The target was a bacterial DUF2442 domain-containing protein: MRILNVMPLENHTLAVTFEDQMTRYCSIAEYLHQEVFAALVDPVAFAKVRNGGYFVEWENGADLSADTLFIDSRETPDIKA

The starting antibody Fv (heavy chain H:, light chain L:, each numbered sequentially; unprefixed residues are the target's) was: VH: EVQLQESGPSLVKPSQTLSLTCSVTGDSITGLDLSWIRKFPGNKLEYMGYIDHKGRTYYHPSLKSRISITRDTSKNQYYLQLNSVTTEDTATYYCARYRSVYWGQGTSVTVSS VL: DIVLTQSPATLSVTPGDSVSLSCRASQSVGNYVHWYQQKSHESPRLLIKYAKRLESGIPSRFSGSGSGTDFTLSINSVETEDFGMYFCQQNLPKPWTFGGGTKLEIK

Co-folded model of the target and the binder:
């Protein structure tokens, strides 16, 4: 499913709006111990996320597919903006 | 909803190449990561490898010399090729979404002379 | 390669019993263990991800626990539709590996 928008939130959570116009919330905390994702512990680095259409990507080359974000997401936020 | 369907020959002779297709409906494969997994007689599962949303591949080291995983985004299909098969490659082959682990129905392949 | 050892190999129970299935890793895999169910003539289905996160649509009688090397799948009050094979999988270091499975069967 194509990504329309991605917004970084607190606690390593992404708000992702998909082409069905629904926004889902995906924590990437489980990825942070992997080498390419480790730099994203820093919230400044985490915030530098871009929409790649069918993935999101950070400046350091870390990326997550749209399918991963959808499957690991929940429909309601746990995070205060 | 995304659906996965494996297809290919049910019988392959030793030393030949096994070629399987995973057909995907319900979404574009451009944003998917896909794995190939096989189940041997006796219920042993082996993770064979994957192809990700950027076309990058990973192969199990024991298969690396003879496996190829590819895709065609215009046909919304993934492909598994396994060269030089032996009877030990007899298994049910599944395609599965990489992180969701939603599995296709599987296709049974026998390698026999 | 990381070996996942599942025990018991077969578990015979009556519907209504509560059971625990063990998965032990040959070295630490953190919380990167996932549990699958495969019923007769069906494809594997994800039950639990990251050791203890219940997958959407899976009944709450299923739960997971453990970290590091010792992991448990628990089924509280087994129902007739729960009989089949259960597999654990680790996906931390490559190659990613599966356990040998536990068969849950009617007594």
């Amino acid at each position: 499913m194509r990504i329309l928008n991605v917004m970084p939130l607190e606690n390593h959570t992404l708000a992702v709006t998909f082409e069905d116009q629904m926004t889902r919330y995906c924590s990437i905390a489980e990825y942070l111990h992997q080498e390419v994702f480790a730099a994203l512990v820093d919230p400044v680095a985490f915030a530098k996320v871009r929409n790649g259409g069918y993935f999101v990507e950070w400046e350091n080359g870390a990326d997550l597919s749209a399918d991963t974000l959808f499957i690991d997401s929940r429909e309601t936020p746990d995070i205060k903006a | 909803e995304v659906q996965l369907q494996e297809s290919g020959p049910s019988l392959v002779k030793p030393s030949q190449t096994l070629s399987l297709t995973c057909s995907v409906t319900g979404d574009s494969i451009t944003g998917l990561d896909l794995s190939w997994i096989r189940k041997f007689p006796g219920n042993k599962l082996e993770y064979m490898g994957y192809i990700d949303h950027k076309g990058r591949t990973y192969y199990h080291p024991s298969l690396k010399s003879r496996i190829s995983i590819t895709r065609d985004t215009s046909k919304n299909q993934y492909y598994l090729q396994l060269n030089s098969v032996t009877t030990e490659d007899t298994a049910t082959y599944y395609c599965a979404r990489y992180r969701s682990v939603y599995w296709g129905q599987g296709t049974s392949v026998t390698v026999s002379s | 390669d990381i070996v996942l050892t599942q025990s018991p190999a077969t578990l015979s129970v009556t519907p209504g019993d509560s059971v625990s299935l063990s998965c032990r890793a040959s070295q630490s895999v953190g919380n990167y263990v996932h549990w699958y169910q495969q019923k007769s003539h069906e494809s594997p289905r994800l039950l639990i991800k990251y050791a203890k996160r219940l997958e959407s649509g899976i009944p709450s009688r299923f739960s997971g626990s453990g970290s590091g090397t010792d992991f448990t799948l628990s089924i509280n009050s087994v129902e007739t539709e729960d009989f089949g094979m259960y597999f654990c999988q680790q996906n931390l270091p490559k190659p990613w590996t599966f356990g040998g499975g536990t068969k849950l069967e009617i007594k």

All structures and binding changes here came from a computer model's assessment of each variant's interface, not from measurement.

## Variant 1

H:S28K changed a serine with no lasting target contact, and H:L32S a leucine resting against D67. The modelled interface deteriorated sharply. The new serine hydrogen-bonded to D67, but the lysine found no partner, and H:D27 lost its bond to the M1 backbone. Position 32 may need bulk more than a polar bond.

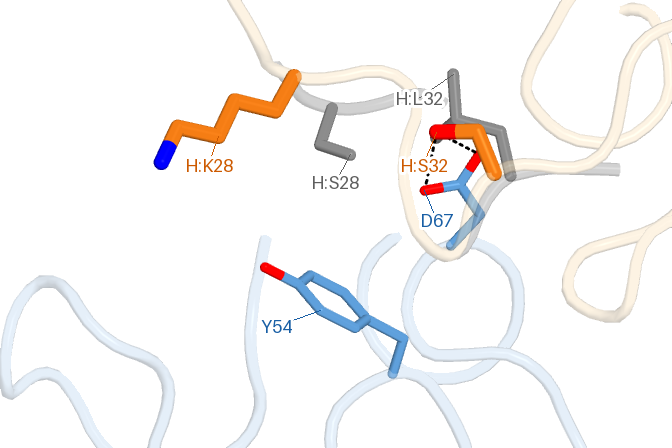
H:L32S and H:S28K near Y54 and D67, with old side chains gray, new ones orange and target residues blue. In every panel, a dashed line is a polar contact in that particular model; the text follows the consensus of the predictions, so the two can differ.

## Variant 2

H:D27S replaced the aspartate that bonded to M1 while lying near the like-charged E19. H:Y102F and L:Y50K replaced tyrosines touching I71 and E30, respectively. Together they were predicted to destabilize the complex. L:K50 formed a salt bridge with E30, but H:S27 only grazed M1 and H:F102 left I71, losses that probably outweighed the gain.

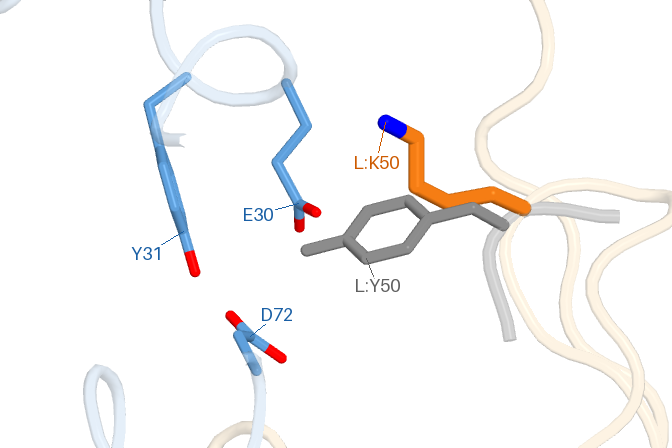
L:Y50K with E30, Y31 and D72.

## Variant 3

H:S28T enlarged the idle serine, H:R97S removed an arginine salt-bridged to D67, and H:Y102E replaced the tyrosine against I71. The modelled interface deteriorated. The threonine reached Y54, but H:S97 scarcely met D67 and H:E102 held nothing. Removing positive charge and adding negative charge likely suited this acidic surface poorly.

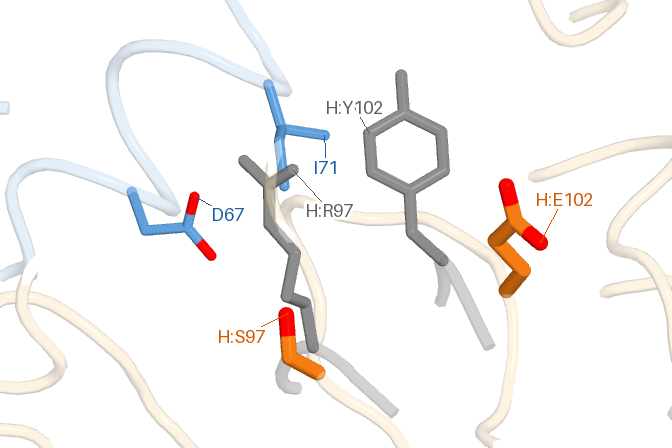
H:R97S and H:Y102E with D67 and I71.

## Variant 4

H:G31K added a side chain to a glycine whose backbone bonded to that of D67, while H:S100P replaced a serine touching I71. The prediction was a strongly destabilized complex. The backbone bond survived, H:K31 took over from H:T30 against Y54, and the proline made no contact. Either edit could have strained its loop.

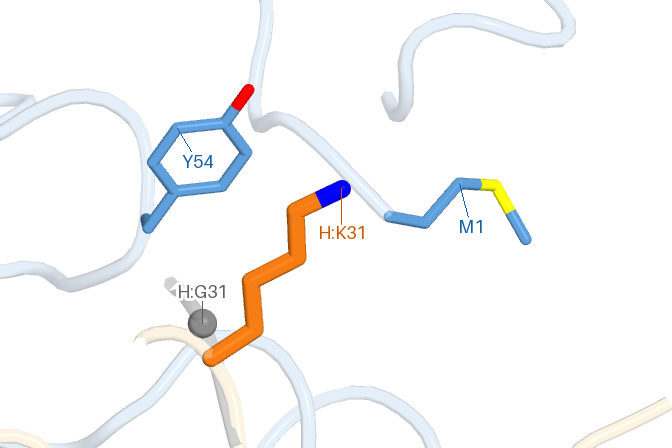
H:G31K with M1 and Y54.

## Variant 5

H:S28F put a ring at the unengaged position. L:K49L removed a framework lysine that bonded to the I71 backbone and paired with D72. The modelled interface was essentially unchanged, so the starting design remained the running best. Both new side chains only brushed the target, but H:R99 now paired with D72, perhaps compensating for the lysine.

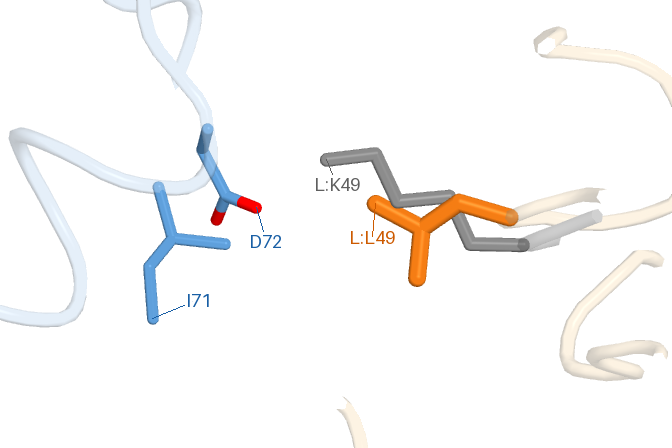
L:K49L with I71 and D72.

## Variant 6

H:D27A removed the aspartate bonded to M1, and H:R99S the arginine lying against Y31 and T68. L:Y32F took the hydroxyl from a tyrosine bonded to H33 and the E30 backbone. The modelled interface deteriorated badly, and the antibody could not be placed reliably. Losing several attachments at once may have been too much.

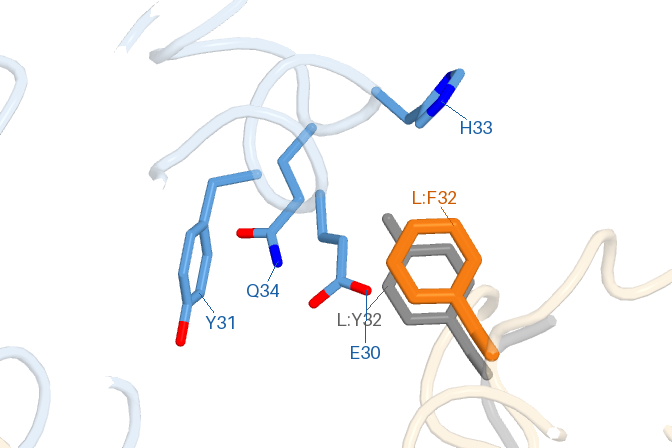
L:Y32F with E30, Y31, H33 and Q34.

## Variant 7

H:R99D reversed the charge beside Y31 and T68. L:Y50F altered the tyrosine against E30, and L:R53K an arginine just within reach of E30 and D72. This variant was predicted to destabilize the complex severely, and its pose was uncertain. The other edits being conservative, I suspected the aspartate, placed among acidic target residues.

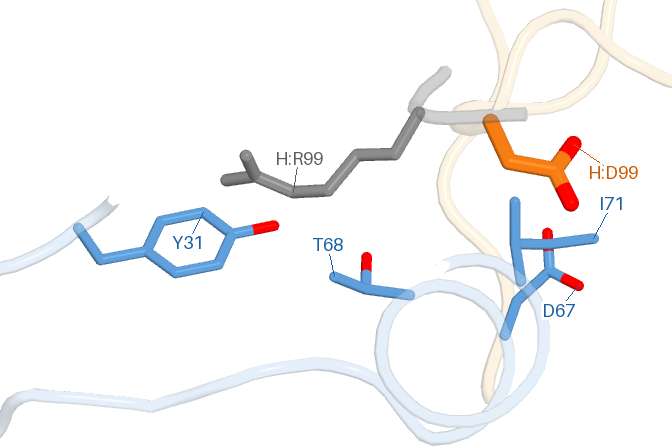
H:R99D laid onto the earlier design's pose, with Y31, D67, T68 and I71.

## Variant 8

H:D27F, H:G31I and H:R97Y put bulky, uncharged side chains in place of the aspartate bonded to M1, the glycine bonded to D67 and the arginine paired with D67. A steep deterioration of the modelled interface followed, with no dependable pose. Crowding and lost polar bonds were both plausible causes.

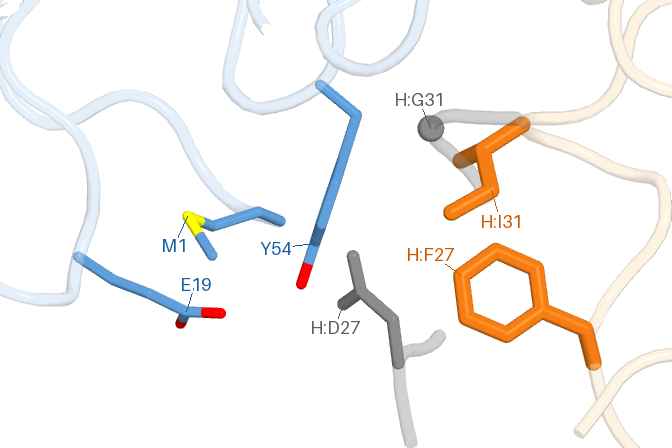
H:G31I and H:D27F with M1, E19 and Y54.

## Variant 9

L:Y32A truncated the tyrosine holding E30 and H33, while L:L92Y replaced a leucine that stayed clear of the target. The pair was predicted to destabilize the complex. The alanine touched nothing; the new tyrosine leaned on H33 but made no hydrogen bonds to the target. Ring contact alone apparently could not replace them.

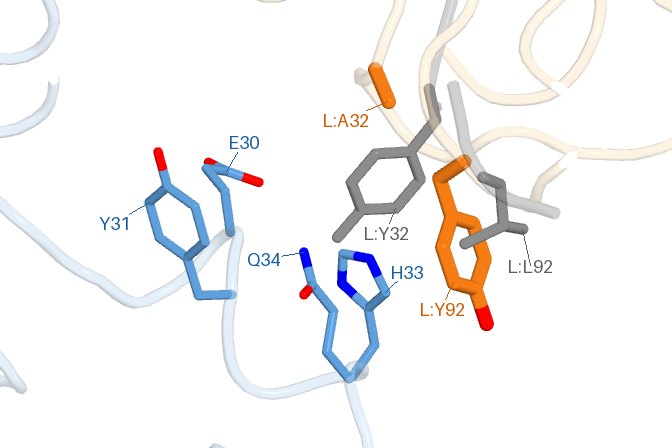
L:Y32A and L:L92Y with E30, Y31, H33 and Q34.

## Variant 10

H:T30R replaced the threonine against Y54, and H:L32M the leucine against D67. The modelled interface improved, and this variant became the running best. Both residues kept their predecessors' partners, so the contacts did not explain the gain. Arginine may have suited the aromatic ring and the target's negative charge, and flexible methionine may have fitted more comfortably.

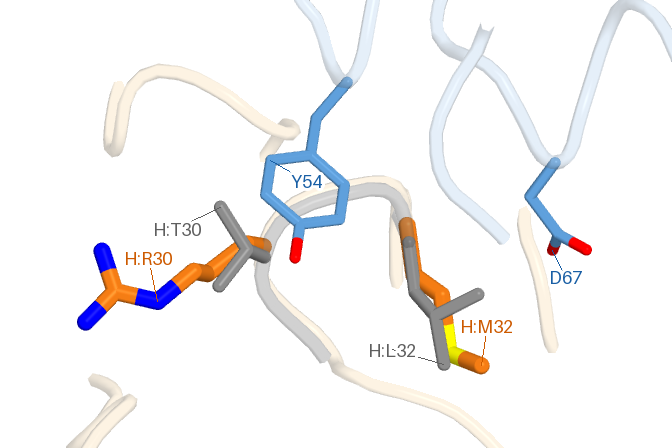
H:T30R and H:L32M with Y54 and D67.

## Variant 11

On that background, H:S28R replaced a serine now grazing Y54, and H:R97G removed the side chain paired with D67. These edits were predicted to destabilize the complex greatly. Neither new residue engaged the target. As in variant 3, the lost salt bridge was a likely cause, and glycine may also have loosened the loop.

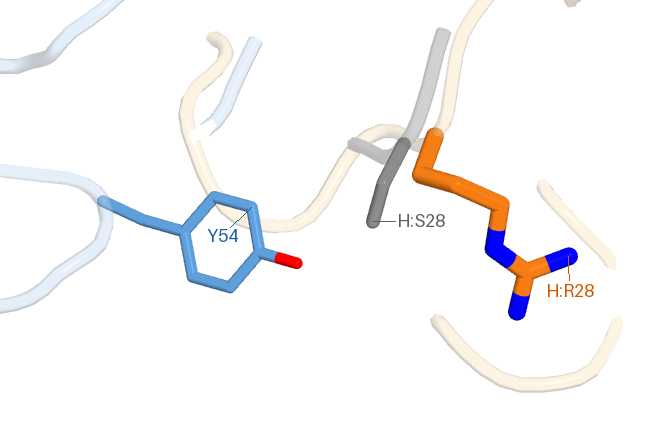
H:S28R with Y54.

## Variant 12

H:G31Y replaced the glycine bonded to D67, and L:Y32L the tyrosine holding E30 and H33. H:H53M removed a histidine that nestled against F55, L64 and S65 and bonded to D63. The modelled interface deteriorated drastically, leaving no trustworthy pose. Three separate anchoring points had changed, so none could be singled out.

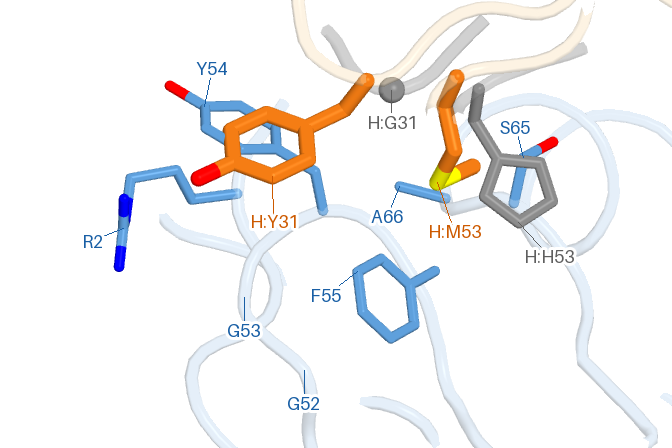
H:H53M and H:G31Y laid onto the earlier design's pose, with Y54, F55, S65, A66 and their neighbors.

## Variant 13

H:Y98D replaced a tyrosine that skimmed T68, H:S100A a serine no longer touching the target, and L:N31S an asparagine at the fringe of E30. The combination was predicted to stabilize the complex and became the running best. H:D98 hydrogen-bonded to T68 and fitted against T68 and I71, although H:D33 lost its bond to S65. The other new residues made no contact, so the short hydrogen-bond acceptor was the likeliest contributor, though it was never tested alone.

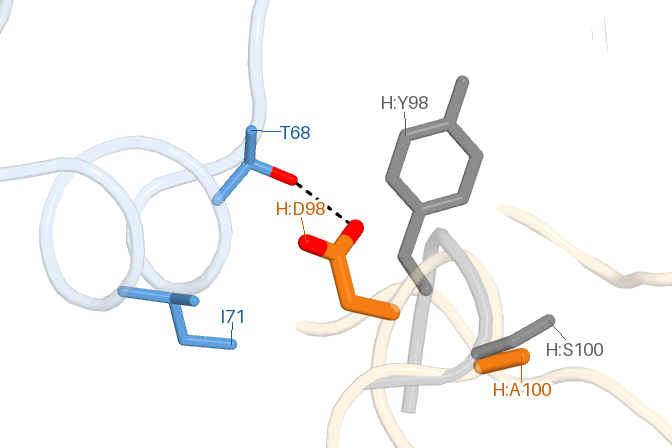
H:Y98D and H:S100A with T68 and I71.

## Variant 14

H:Y58G and L:K94F both changed residues with no persistent target contact. The modelled interface deteriorated markedly. The replacements also stayed off the target, but the pose shifted: H:H53 left L64, L:Y32 no longer rested on H33, and L:R53 lost a salt bridge to E30. The original residues may have supported the binding loops from behind.

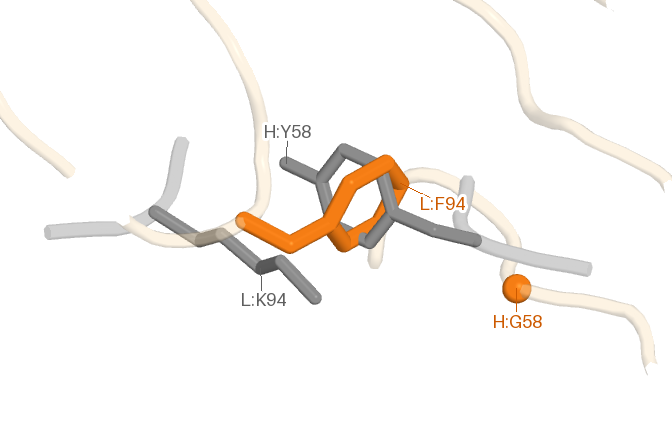
H:Y58G and L:K94F, with no target residue close enough to be drawn.

## Variant 15

H:R30W replaced the arginine against Y54, H:H53N the histidine beside F55 and D63, and H:R97V the arginine now touching both D67 and I71. Heavy destabilization of the complex was predicted, and the docking was unreliable. Asparagine could still hydrogen-bond but probably could not fill the histidine's place, and valine could not pair with D67.

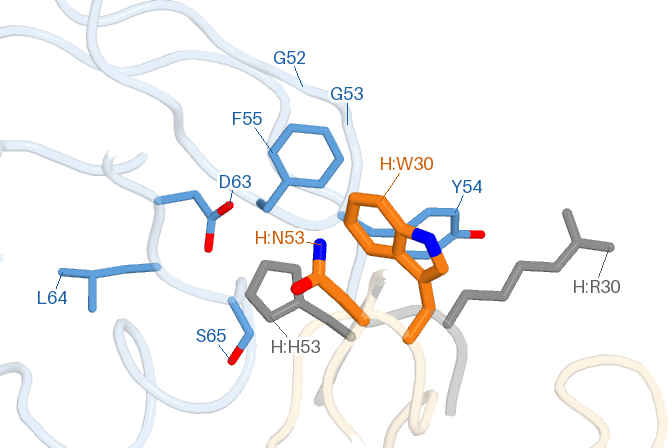
H:H53N and H:R30W laid onto the earlier design's pose, with Y54, F55, D63, L64, S65 and their neighbors.

## Variant 16

H:R56D reversed a charge paired with D63, H:D98Y restored tyrosine in place of the aspartate bonded to T68, and L:K49G removed the lysine paired with D72. The modelled interface deteriorated considerably. The tyrosine lay along T68, I71 and D72 and bonded to D72, but both salt bridges vanished. Since earlier designs had tolerated this tyrosine and loss of the lysine, repulsion between H:D56 and D63 seemed the strongest suspect.

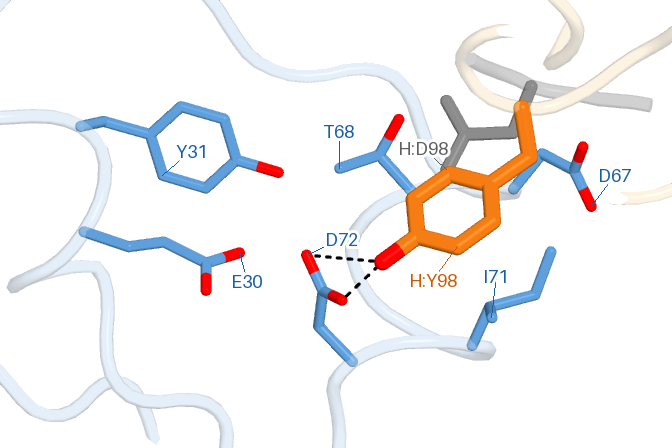
H:D98Y with D67, T68, I71, D72 and nearby E30 and Y31.

## What the predictions favored

The overall best was variant 13, carrying H:T30R, H:L32M, H:Y98D, H:S100A and L:N31S. Its pose was confidently modelled, and it was predicted to stabilize the complex far more than the starting design did.

Its sequence was: VH: EVQLQESGPSLVKPSQTLSLTCSVTGDSIRGMDLSWIRKFPGNKLEYMGYIDHKGRTYYHPSLKSRISITRDTSKNQYYLQLNSVTTEDTATYYCARDRAVYWGQGTSVTVSS VL: DIVLTQSPATLSVTPGDSVSLSCRASQSVGSYVHWYQQKSHESPRLLIKYAKRLESGIPSRFSGSGSGTDFTLSINSVETEDFGMYFCQQNLPKPWTFGGGTKLEIK

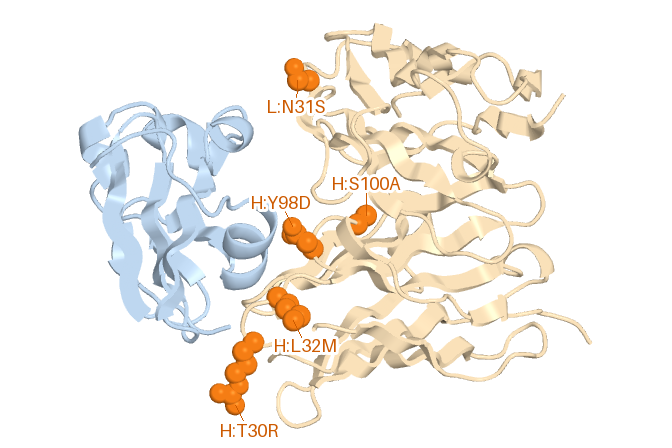
The whole final complex, with the target pale blue, the binder pale orange and side chains that differ from the start as orange spheres.

The predictions favored positive side chains aimed at specific target acids: H:K54 at E57 and D63, H:R56 at D63, H:R97 at D67 and L:R53 at E30. L:K49 paired with D72 but seemed more replaceable. Aspartates fitted where they could accept hydrogen bonds, H:D33 and H:D98 from T68 and H:D27 from the M1 backbone.

Rings that also hydrogen-bond were favored at H:H53, beside F55 and D63, and L:Y32, between E30 and H33, while H:Y102 covered I71. The first heavy-chain loop did best with a long H:R30 against Y54, glycine at H:31 and a flexible, nonpolar H:M32 against D67.

Because edits always came in groups, these preferences remained inferences. The predictions argued against replacing H:R97, enlarging H:G31, stripping L:Y32 of its hydrogen bonds, putting acids at H:56 or H:99, and assuming that residues outside the interface, such as H:Y58 and L:K94, were free to change.